Engineer: The target is a bacterial MmcQ/YjbR family DNA-binding protein, with this sequence: MLPGVEESTSYGTPALKVKGKLFARLKEDGETLVVKVALEARDALVAARPGVFFVTDHYRAYPFMLVRLATVKRAELAQLLEDAWSMTAPSARKRRGGE

The starting minibinder is: SEEEEKLEKEIKKGFKEFRKLLIEAEKLLLSEPRDFKKIDELIDKLEEKLVAIQKKMDKFGEKYPKVFKEYYKLDDKEDKLVAKFEKAEEEEKN

Structure prediction before any mutation:
């Protein structure tokens, strides 16, 4: 488990947050994960593995990608969650004044 | 519903307060000399407000796309402020 991760709910389904900010949540179908992802990287991931990764019109303008849990590899999912956590935990990246 | 309408109004008030703090932090970043301690404190407040707004948004689900869109727009603006702040801190050290 990544540092500071909490299991919660968001939009009525199970979610992962760090310092209260969402970086992943389960869709209502129980089979699709919504995960935070850099928009610059998303198109390449979807192109490389379209049976696993996709985007709907609903999410196109936001830094999120949909992941089919039935087809995602465990190592892929672990890396995606680590990257999403890193994007979302800005105080872990934002060093406070050196004190 | 009536409860959802009230919660949406509270979230929009939170957006207004966030924008006010963001403007203040941006103005201070352009000032001479730059008050890095104060800007850092405002960034902490901005993060706290995003967390509070996210908690309220969790009750809506995805069916209120204007609130969802505004939240991630403001989150993006805060990220850009932080990047500018960090660049300015590094420049001051040189």
């Amino acid at each position: 488990m990544l540092p500071g991760v909490e299991e919660s709910t968001s939009y009525g389904t199970p979610a992962l947050k760090v310092k209260g900010k969402l970086f992943a949540r389960l869709k209502e179908d129980g089979e699709t994960l919504v995960v935070k992802v850099a928009l610059e990287a998303r198109d390449a991931l979807v192109a490389a593995r379209p049976g696993v990764f996709f985007v709907t019109d609903h999410y196109r303008a936001y830094p999120f990608m949909l992941v089919r849990l039935a087809t995602v590899k465990r190592a892929e999912l672990a890396q995606l969650l680590e990257d999403a956590w890193s994007m979302t935990a800005p105080s872990a990246r934002k060093r406070r004044g050196g004190e | 519903s009536e409860e959802e309408e009230k919660l949406e109004k509270e979230i929009k008030k939170g957006f207004k307060e966030f924008r006010k703090l963001l403007i203040e932090a941006e103005k201070l970043l352009l000032s001479e000399p730059r008050d890095f301690k104060k800007i850092d404190e405002l960034i902490d407040k901005l993060e706290e407000k995003l967390v509070a707004i996210q908690k309220k948004m969790d009750k809506f689900g995805e069916k209120y796309p204007k609130v969802f869109k505004e939240y991630y727009k403001l989150d993006d603006k805060e990220d850009k402020l932080v990047a500018k702040f960090e660049k300015a801190e590094e420049e001051e050290k040189n």

Analyst: Every structure and change in binding discussed here comes from computation, and none has been measured.

Engineer: What does E78A do, in the binder's third helix?

Analyst: It leaves predicted binding about the same. The binder has no reliable placement on the target with either glutamate or alanine, so there are no contacts to interpret. The starting design remains the parent.

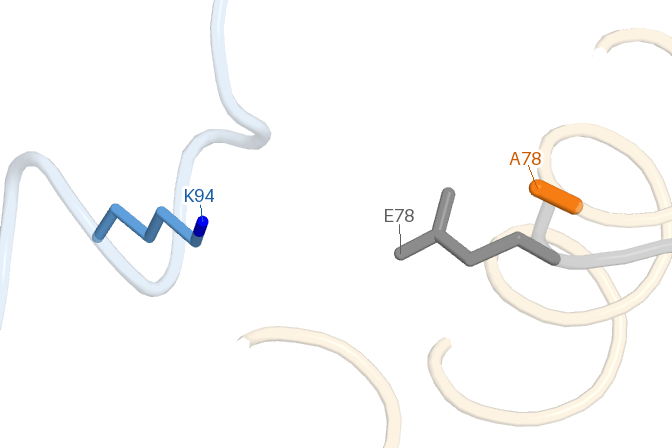
E78A near target Lys94, with the old side chain in gray, the new one in orange and target residues in blue. In every panel, a dashed line is a polar contact in that particular model; only those that persist from model to model count as bonds in the text.

Engineer: And V51A, in the second helix?

Analyst: V51A is predicted to boost binding, and it becomes the parent. The binder now settles into a definite position, with Ala51 against target Gly20. Glycine has no side chain, so a helix can come close to its backbone. Alanine probably allows an approach that the branched valine obstructs.

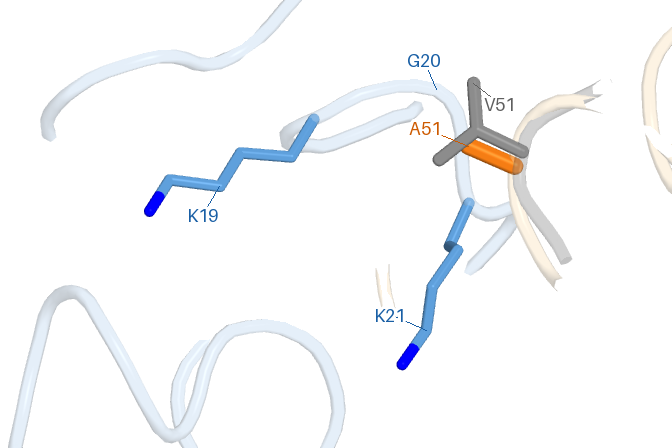
V51A with target Lys19, Gly20 and Lys21.

Engineer: What about Q54D, a turn further along?

Analyst: The calculation disfavors it, so Gln54 stays. The glutamine lightly brushes target Ser10, Tyr11, Lys17, Gly20 and Leu22, while aspartate leaves the binder's placement uncertain again. A shorter, charged side chain may be hard to accommodate where the surfaces meet.

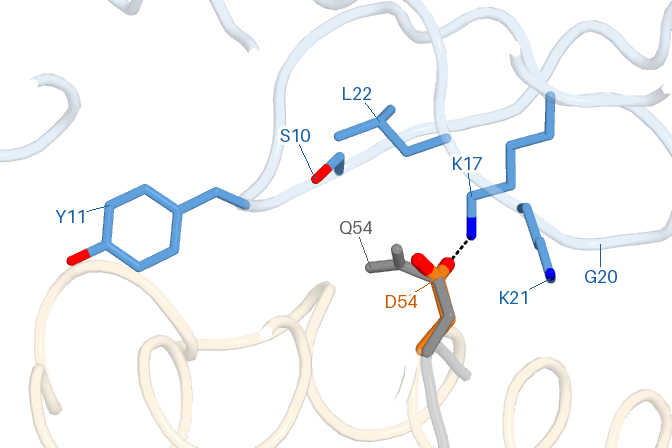
Q54D with target residues including Ser10, Tyr11, Lys17 and Leu22.

Engineer: How does E78D fare?

Analyst: Predicted binding hardly moves, and the parent is unchanged. Glutamate and aspartate both form a salt bridge with target Lys21, whose long, flexible side chain can presumably reach either acid.

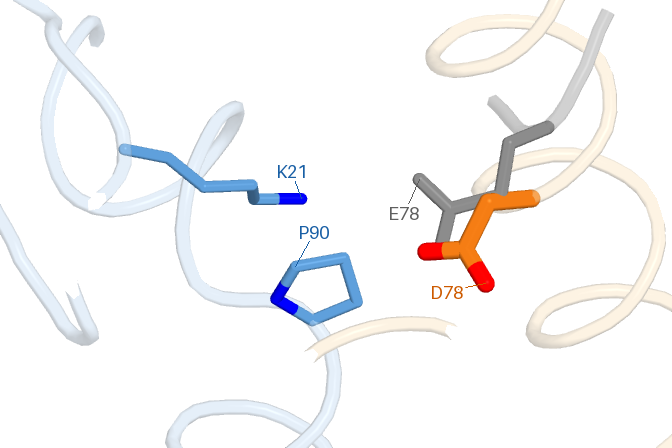
E78D with target Lys21 and Pro90.

Engineer: What happens with Y72K and E86R together, both in the third helix?

Analyst: They are predicted to diminish binding sharply, and both are dropped. In the parent, Tyr72 rests on target Phe64, while Glu86 only grazes target Arg93 and Lys94. The mutant has no dependable pose. Replacing an aromatic contact with a charge could be costly, as could bringing arginine near basic residues, but this round cannot separate the two.

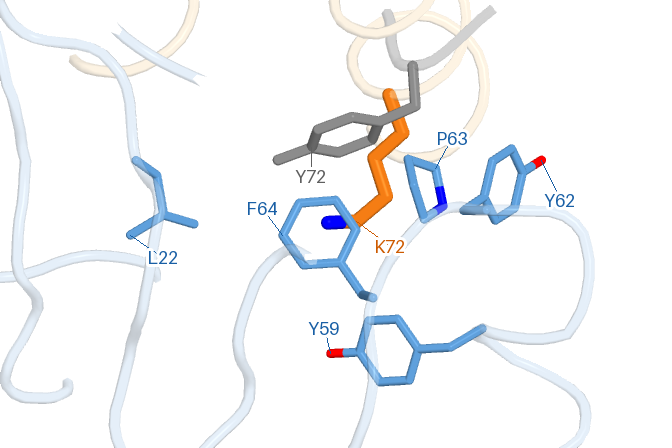
Y72K with target residues including Tyr62, Pro63 and Phe64.

Engineer: And E89L, near the binder's C-terminus?

Analyst: The calculation is indifferent to it, so Glu89 stays. Its faint contact with target Lys94 disappears, and leucine finds no lasting partner. Binder Phe85 also comes away from that lysine, which suggests these peripheral contacts contribute little.

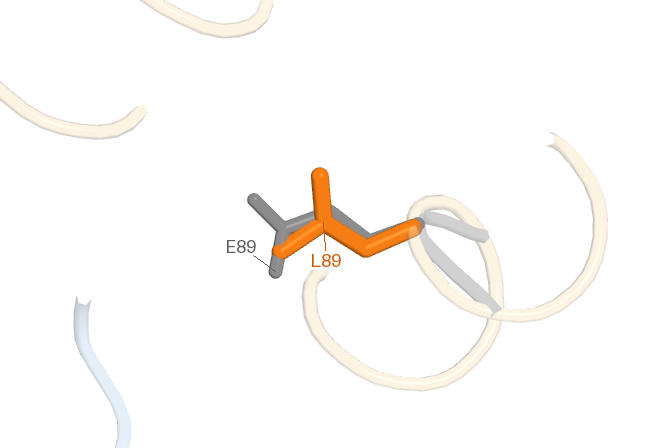
E89L, with the old binder laid onto the new pose and no target residue close enough to draw.

Engineer: What do F68M and D75E do in the third helix?

Analyst: This pair is favored by the calculation, and both mutations enter the parent. Phe68 lies against target Tyr11 and Tyr62, whereas the flexible Met68 keeps only Tyr62. Asp75 pairs with target Lys21 and Lys36, and the longer Glu75 with Lys36 alone.

Elsewhere, binder Pro65 gains a backbone hydrogen bond to target Tyr62, binder Tyr72 meets target Lys36, and binder Glu78 loses its salt bridge to target Lys21. The helix may be seated better, though neither mutation can take the credit alone.

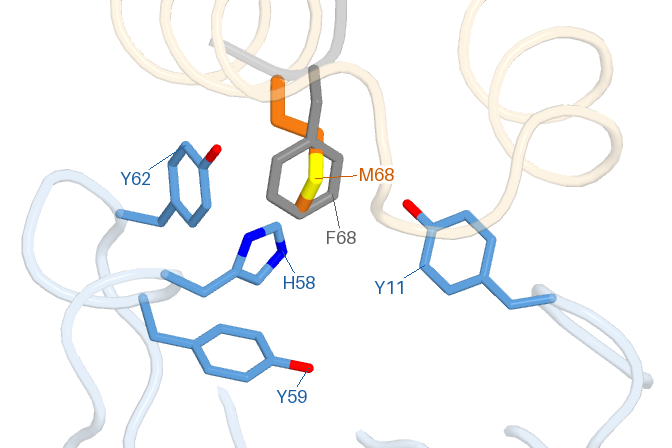
F68M with target Tyr11, His58, Tyr59 and Tyr62.

Engineer: What about D44P with L50Q, in the second helix?

Analyst: Together they are predicted to diminish binding, and the parent stands. Pro44 gives up the aspartate's salt bridge to target Arg95, and proline tends to disrupt a helix. Gln50 lies against target Lys21, as leucine does, and adds a hydrogen bond to it. That lysine also trades its salt bridge with binder Glu47 for one with Glu78, while binder Tyr72 leaves target Lys36. Either mutation could be responsible, and the new hydrogen bond is not enough to compensate.

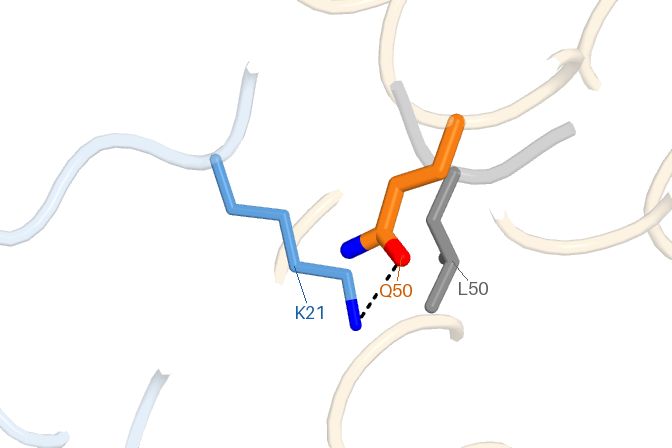
L50Q with target Lys21.

Engineer: And D44H with K69Y, the latter in the third helix?

Analyst: Predicted binding is essentially level, so neither is kept. His44 also loses the salt bridge to target Arg95. Where Lys69 skims target Tyr62, Tyr69 sits against target Ala61, and binder Tyr72 again slips off target Lys36. The gains and losses may cancel, or each may be small.

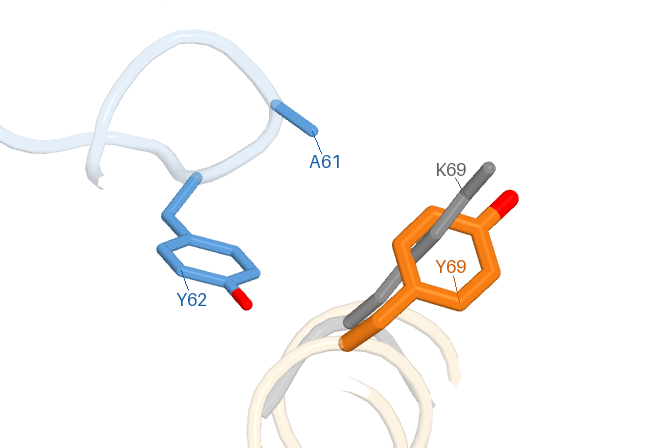
K69Y with target Ala61 and Tyr62.

Engineer: How does K69A do alongside F85Y, further down that helix?

Analyst: The calculation favors the combination, which becomes the parent. Ala69 nestles against target Ala61, replacing the lysine's glancing contact with target Tyr62. Binder Pro65 now rests on target His58 and loses its backbone hydrogen bond to target Tyr62, and the salt bridge from binder Asp44 to target Arg95 goes too.

Neither phenylalanine nor tyrosine at binder position 85 holds a steady contact. A close fit of the small, helix-friendly alanine against the target's loop is therefore plausible, but an indirect effect of Tyr85 remains possible.

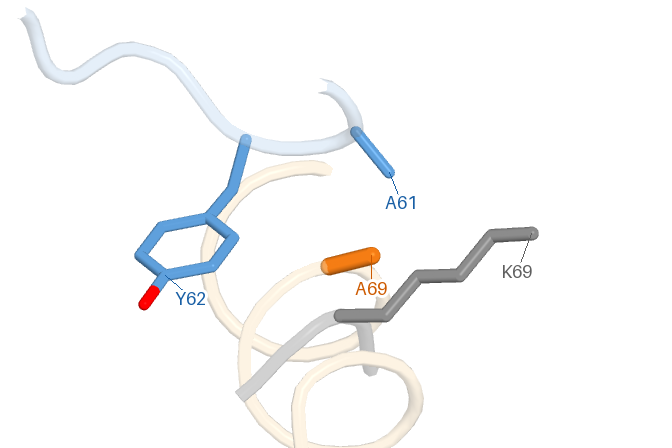
K69A with target Ala61 and Tyr62.

Engineer: What comes of A69G with E86S?

Analyst: Binding is predicted to diminish, so both are discarded. Gly69 loses the contact with target Ala61 and only brushes target Tyr62. Binder Pro65 leaves target His58, and binder Tyr72 leaves target Tyr62, although Pro65 recovers its backbone hydrogen bond.

Ser86 forms a hydrogen bond to the backbone of target Lys94, where glutamate has no stable partner, and binder Ile43 and Asp44 engage target Arg95. These gains may be worth less than the lost packing, and glycine can loosen a helix, but the mutations' effects are not separated.

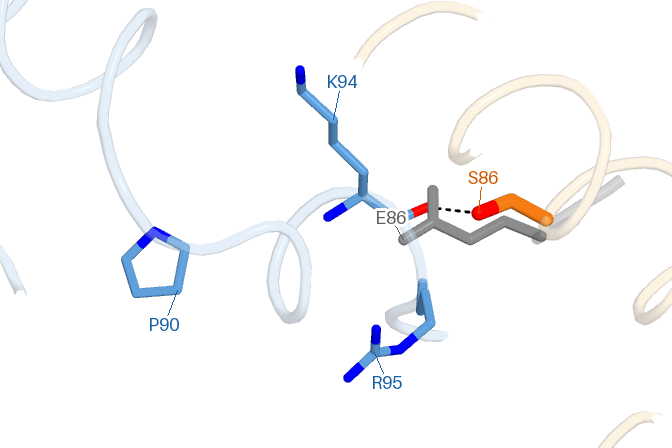
E86S with target Pro90, Lys94 and Arg95.

Engineer: What about K63P, in the loop between the binder's second and third helices?

Analyst: It is predicted to boost binding and joins the parent. Lysine and proline both make only slight contact with target His58, so the visible changes lie nearby. Binder Gln54 leaves target Leu22 and forms a hydrogen bond with target Tyr11. Binder Glu62 exchanges a backbone hydrogen bond to target His58 for a side-chain one. Proline restricts the backbone, so it may hold the loop in a shape that suits the target.

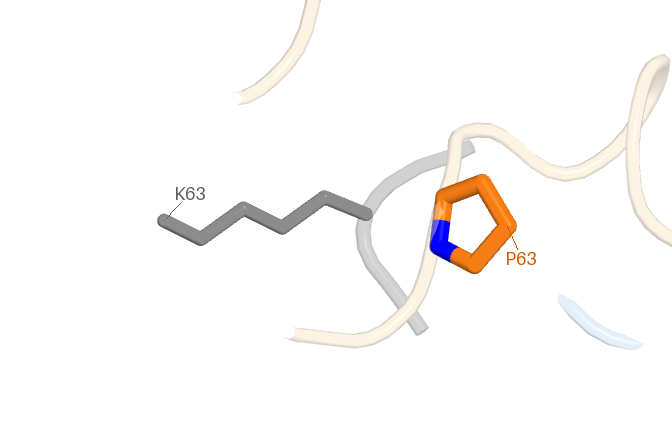
K63P, with the old binder laid onto the new pose and no target residue near enough to show.

Engineer: And P65D with E86R, at opposite ends of the third helix?

Analyst: These are disfavored by the calculation and are not carried forward. Pro65 sits on target His58, while Asp65 merely grazes target Tyr62. Glu86 lies along target Lys94 in this parent, and Arg86 only skims target Ala92. Binder Ala69 gains contact with target Tyr62, but binder Gln54 and Glu62 lose their hydrogen bonds to target Tyr11 and His58, respectively, and Glu62 comes off Tyr11. Losing the proline's packing could explain the result, though E86R has now appeared in two disfavored pairs.

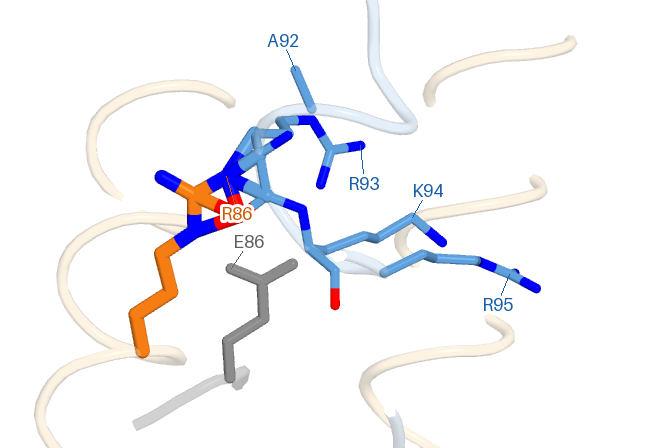
E86R with target Ala92, Arg93, Lys94 and Arg95.

Engineer: What do M68S and A83K do, also in that helix?

Analyst: They make no appreciable difference to predicted binding, and the parent is retained. Ser68 keeps the methionine's contact with target Tyr62 but not with target Tyr11, and binder position 83 has no steady partner either way. Binder Gln54 returns from Tyr11 to target Leu22, binder Glu62 loses its hold on target Tyr11 and His58, and binder Asp40 gains a backbone hydrogen bond to target Arg93. Those Gln54 and Glu62 contacts can evidently be traded without a net cost.

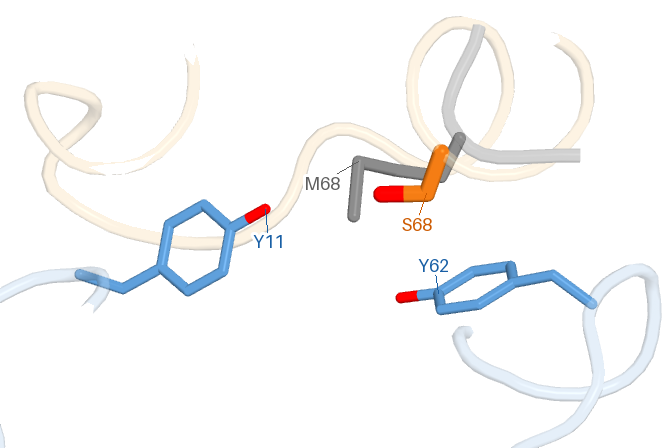
M68S with target Tyr11 and Tyr62.

Engineer: How about M57V, late in the second helix?

Analyst: The calculation strongly disfavors it, so Met57 stays. Valine presses on target Tyr11, which methionine only brushes. Binder Gln54 switches from Tyr11 to the backbone of target Leu22, and binder Glu62 loses its contacts with target Tyr11 and His58. Similar shifts carry no net cost in the previous round, so the contacts do not explain so large a drop. A rigid, branched valine may suit the helix or the binder's core poorly.

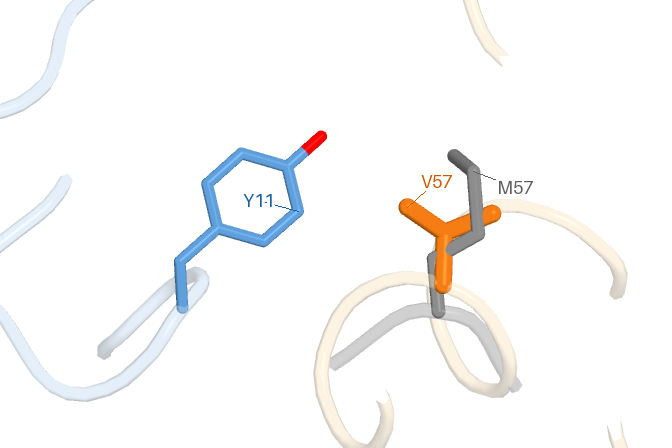
M57V with target Tyr11.

Engineer: And L50K?

Analyst: A large loss of binding is predicted, and Leu50 is kept. Lys50 still lies against target Lys21, but now places a positive charge beside another, and binder Glu62 loses its hydrogen bond to target His58. Repulsion is the likely cause. Leucine can cover the hydrocarbon part of the target's lysine without that penalty, which also fits the earlier result with glutamine here.

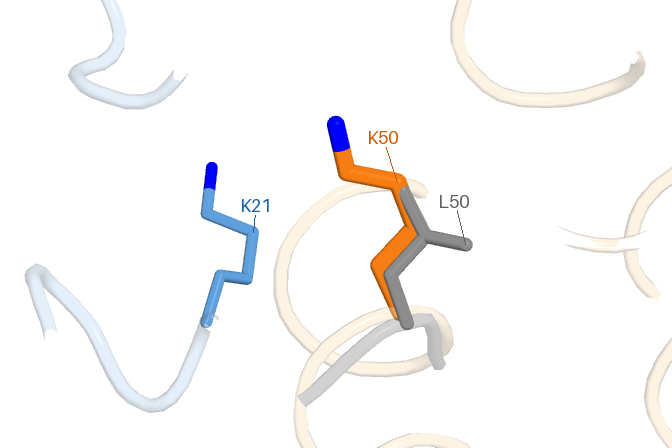
L50K with target Lys21.

Engineer: What does F60K do, in the binder's loop?

Analyst: F60K is predicted to boost binding and becomes the parent. Phenylalanine has no lasting target contact, and lysine only grazes target Tyr11, while binder Glu62 gains packing against target Tyr59. The benefit may be indirect, with a polar residue letting the loop settle more comfortably.

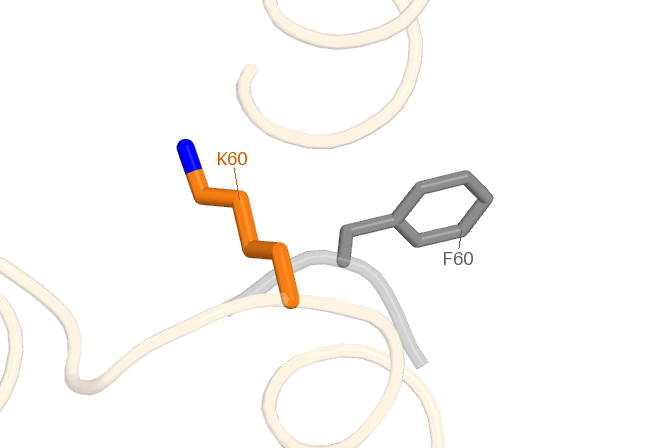
F60K, with no target residue close enough to draw.

Engineer: Which design comes out best overall?

Analyst: That last parent, carrying V51A, F60K, K63P, F68M, K69A, D75E and F85Y. It is predicted to bind far better than the start, with a confidently modelled interface. Its sequence is: SEEEEKLEKEIKKGFKEFRKLLIEAEKLLLSEPRDFKKIDELIDKLEEKLAAIQKKMDKKGEPYPKVMAEYYKLEDKEDKLVAKYEKAEEEEKN

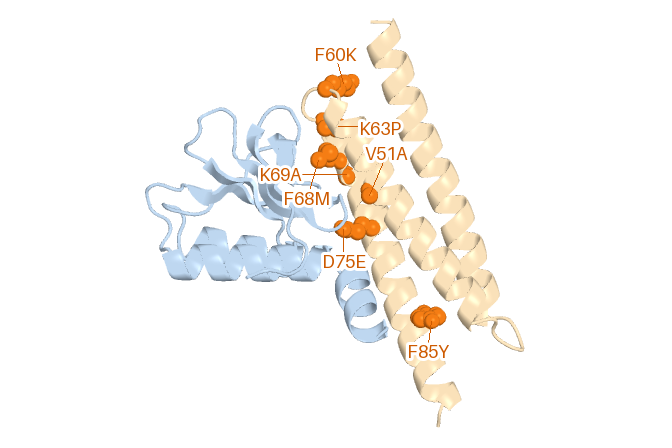
The final complex, with the target in pale blue, the binder in pale orange and side chains that differ from the start as orange spheres.

Engineer: So what does this target want from a binder?

Analyst: Along the binder's second helix, the predictions favor a small alanine at 51 against target Gly20, a nonpolar leucine at 50 against target Lys21, and glutamine at 54, which hydrogen-bonds to target Tyr11. Acids meet the target's basic residues: binder Glu47 pairs with Lys21, Asp58 with Lys17, Glu62 with Arg25, and Glu75 with Lys36. Binder Glu62 also hydrogen-bonds to target His58, Tyr59 and Tyr62, though no round tests it directly.

In the binder's loop, the predictions favor lysine at 60 and proline at 63, the latter resting on target Tyr11. The third helix supplies packing, with Pro65 on target His58, Met68 on target Tyr11 and Tyr62, Ala69 on target Ala61, and the aromatic Tyr72 across target Lys36, Tyr62, Pro63 and Phe64. The evidence for these comes from paired mutations, and position 68 appears tolerant.

The calculation argues against a positive charge at binder position 50, aspartate at 54 and valine at 51 or 57. Less certainly, it disfavors proline at 44, charges at 65 or 72, glycine at 69 and arginine at 86. Extra contacts with the target's C-terminal tail bring no evident predicted gain.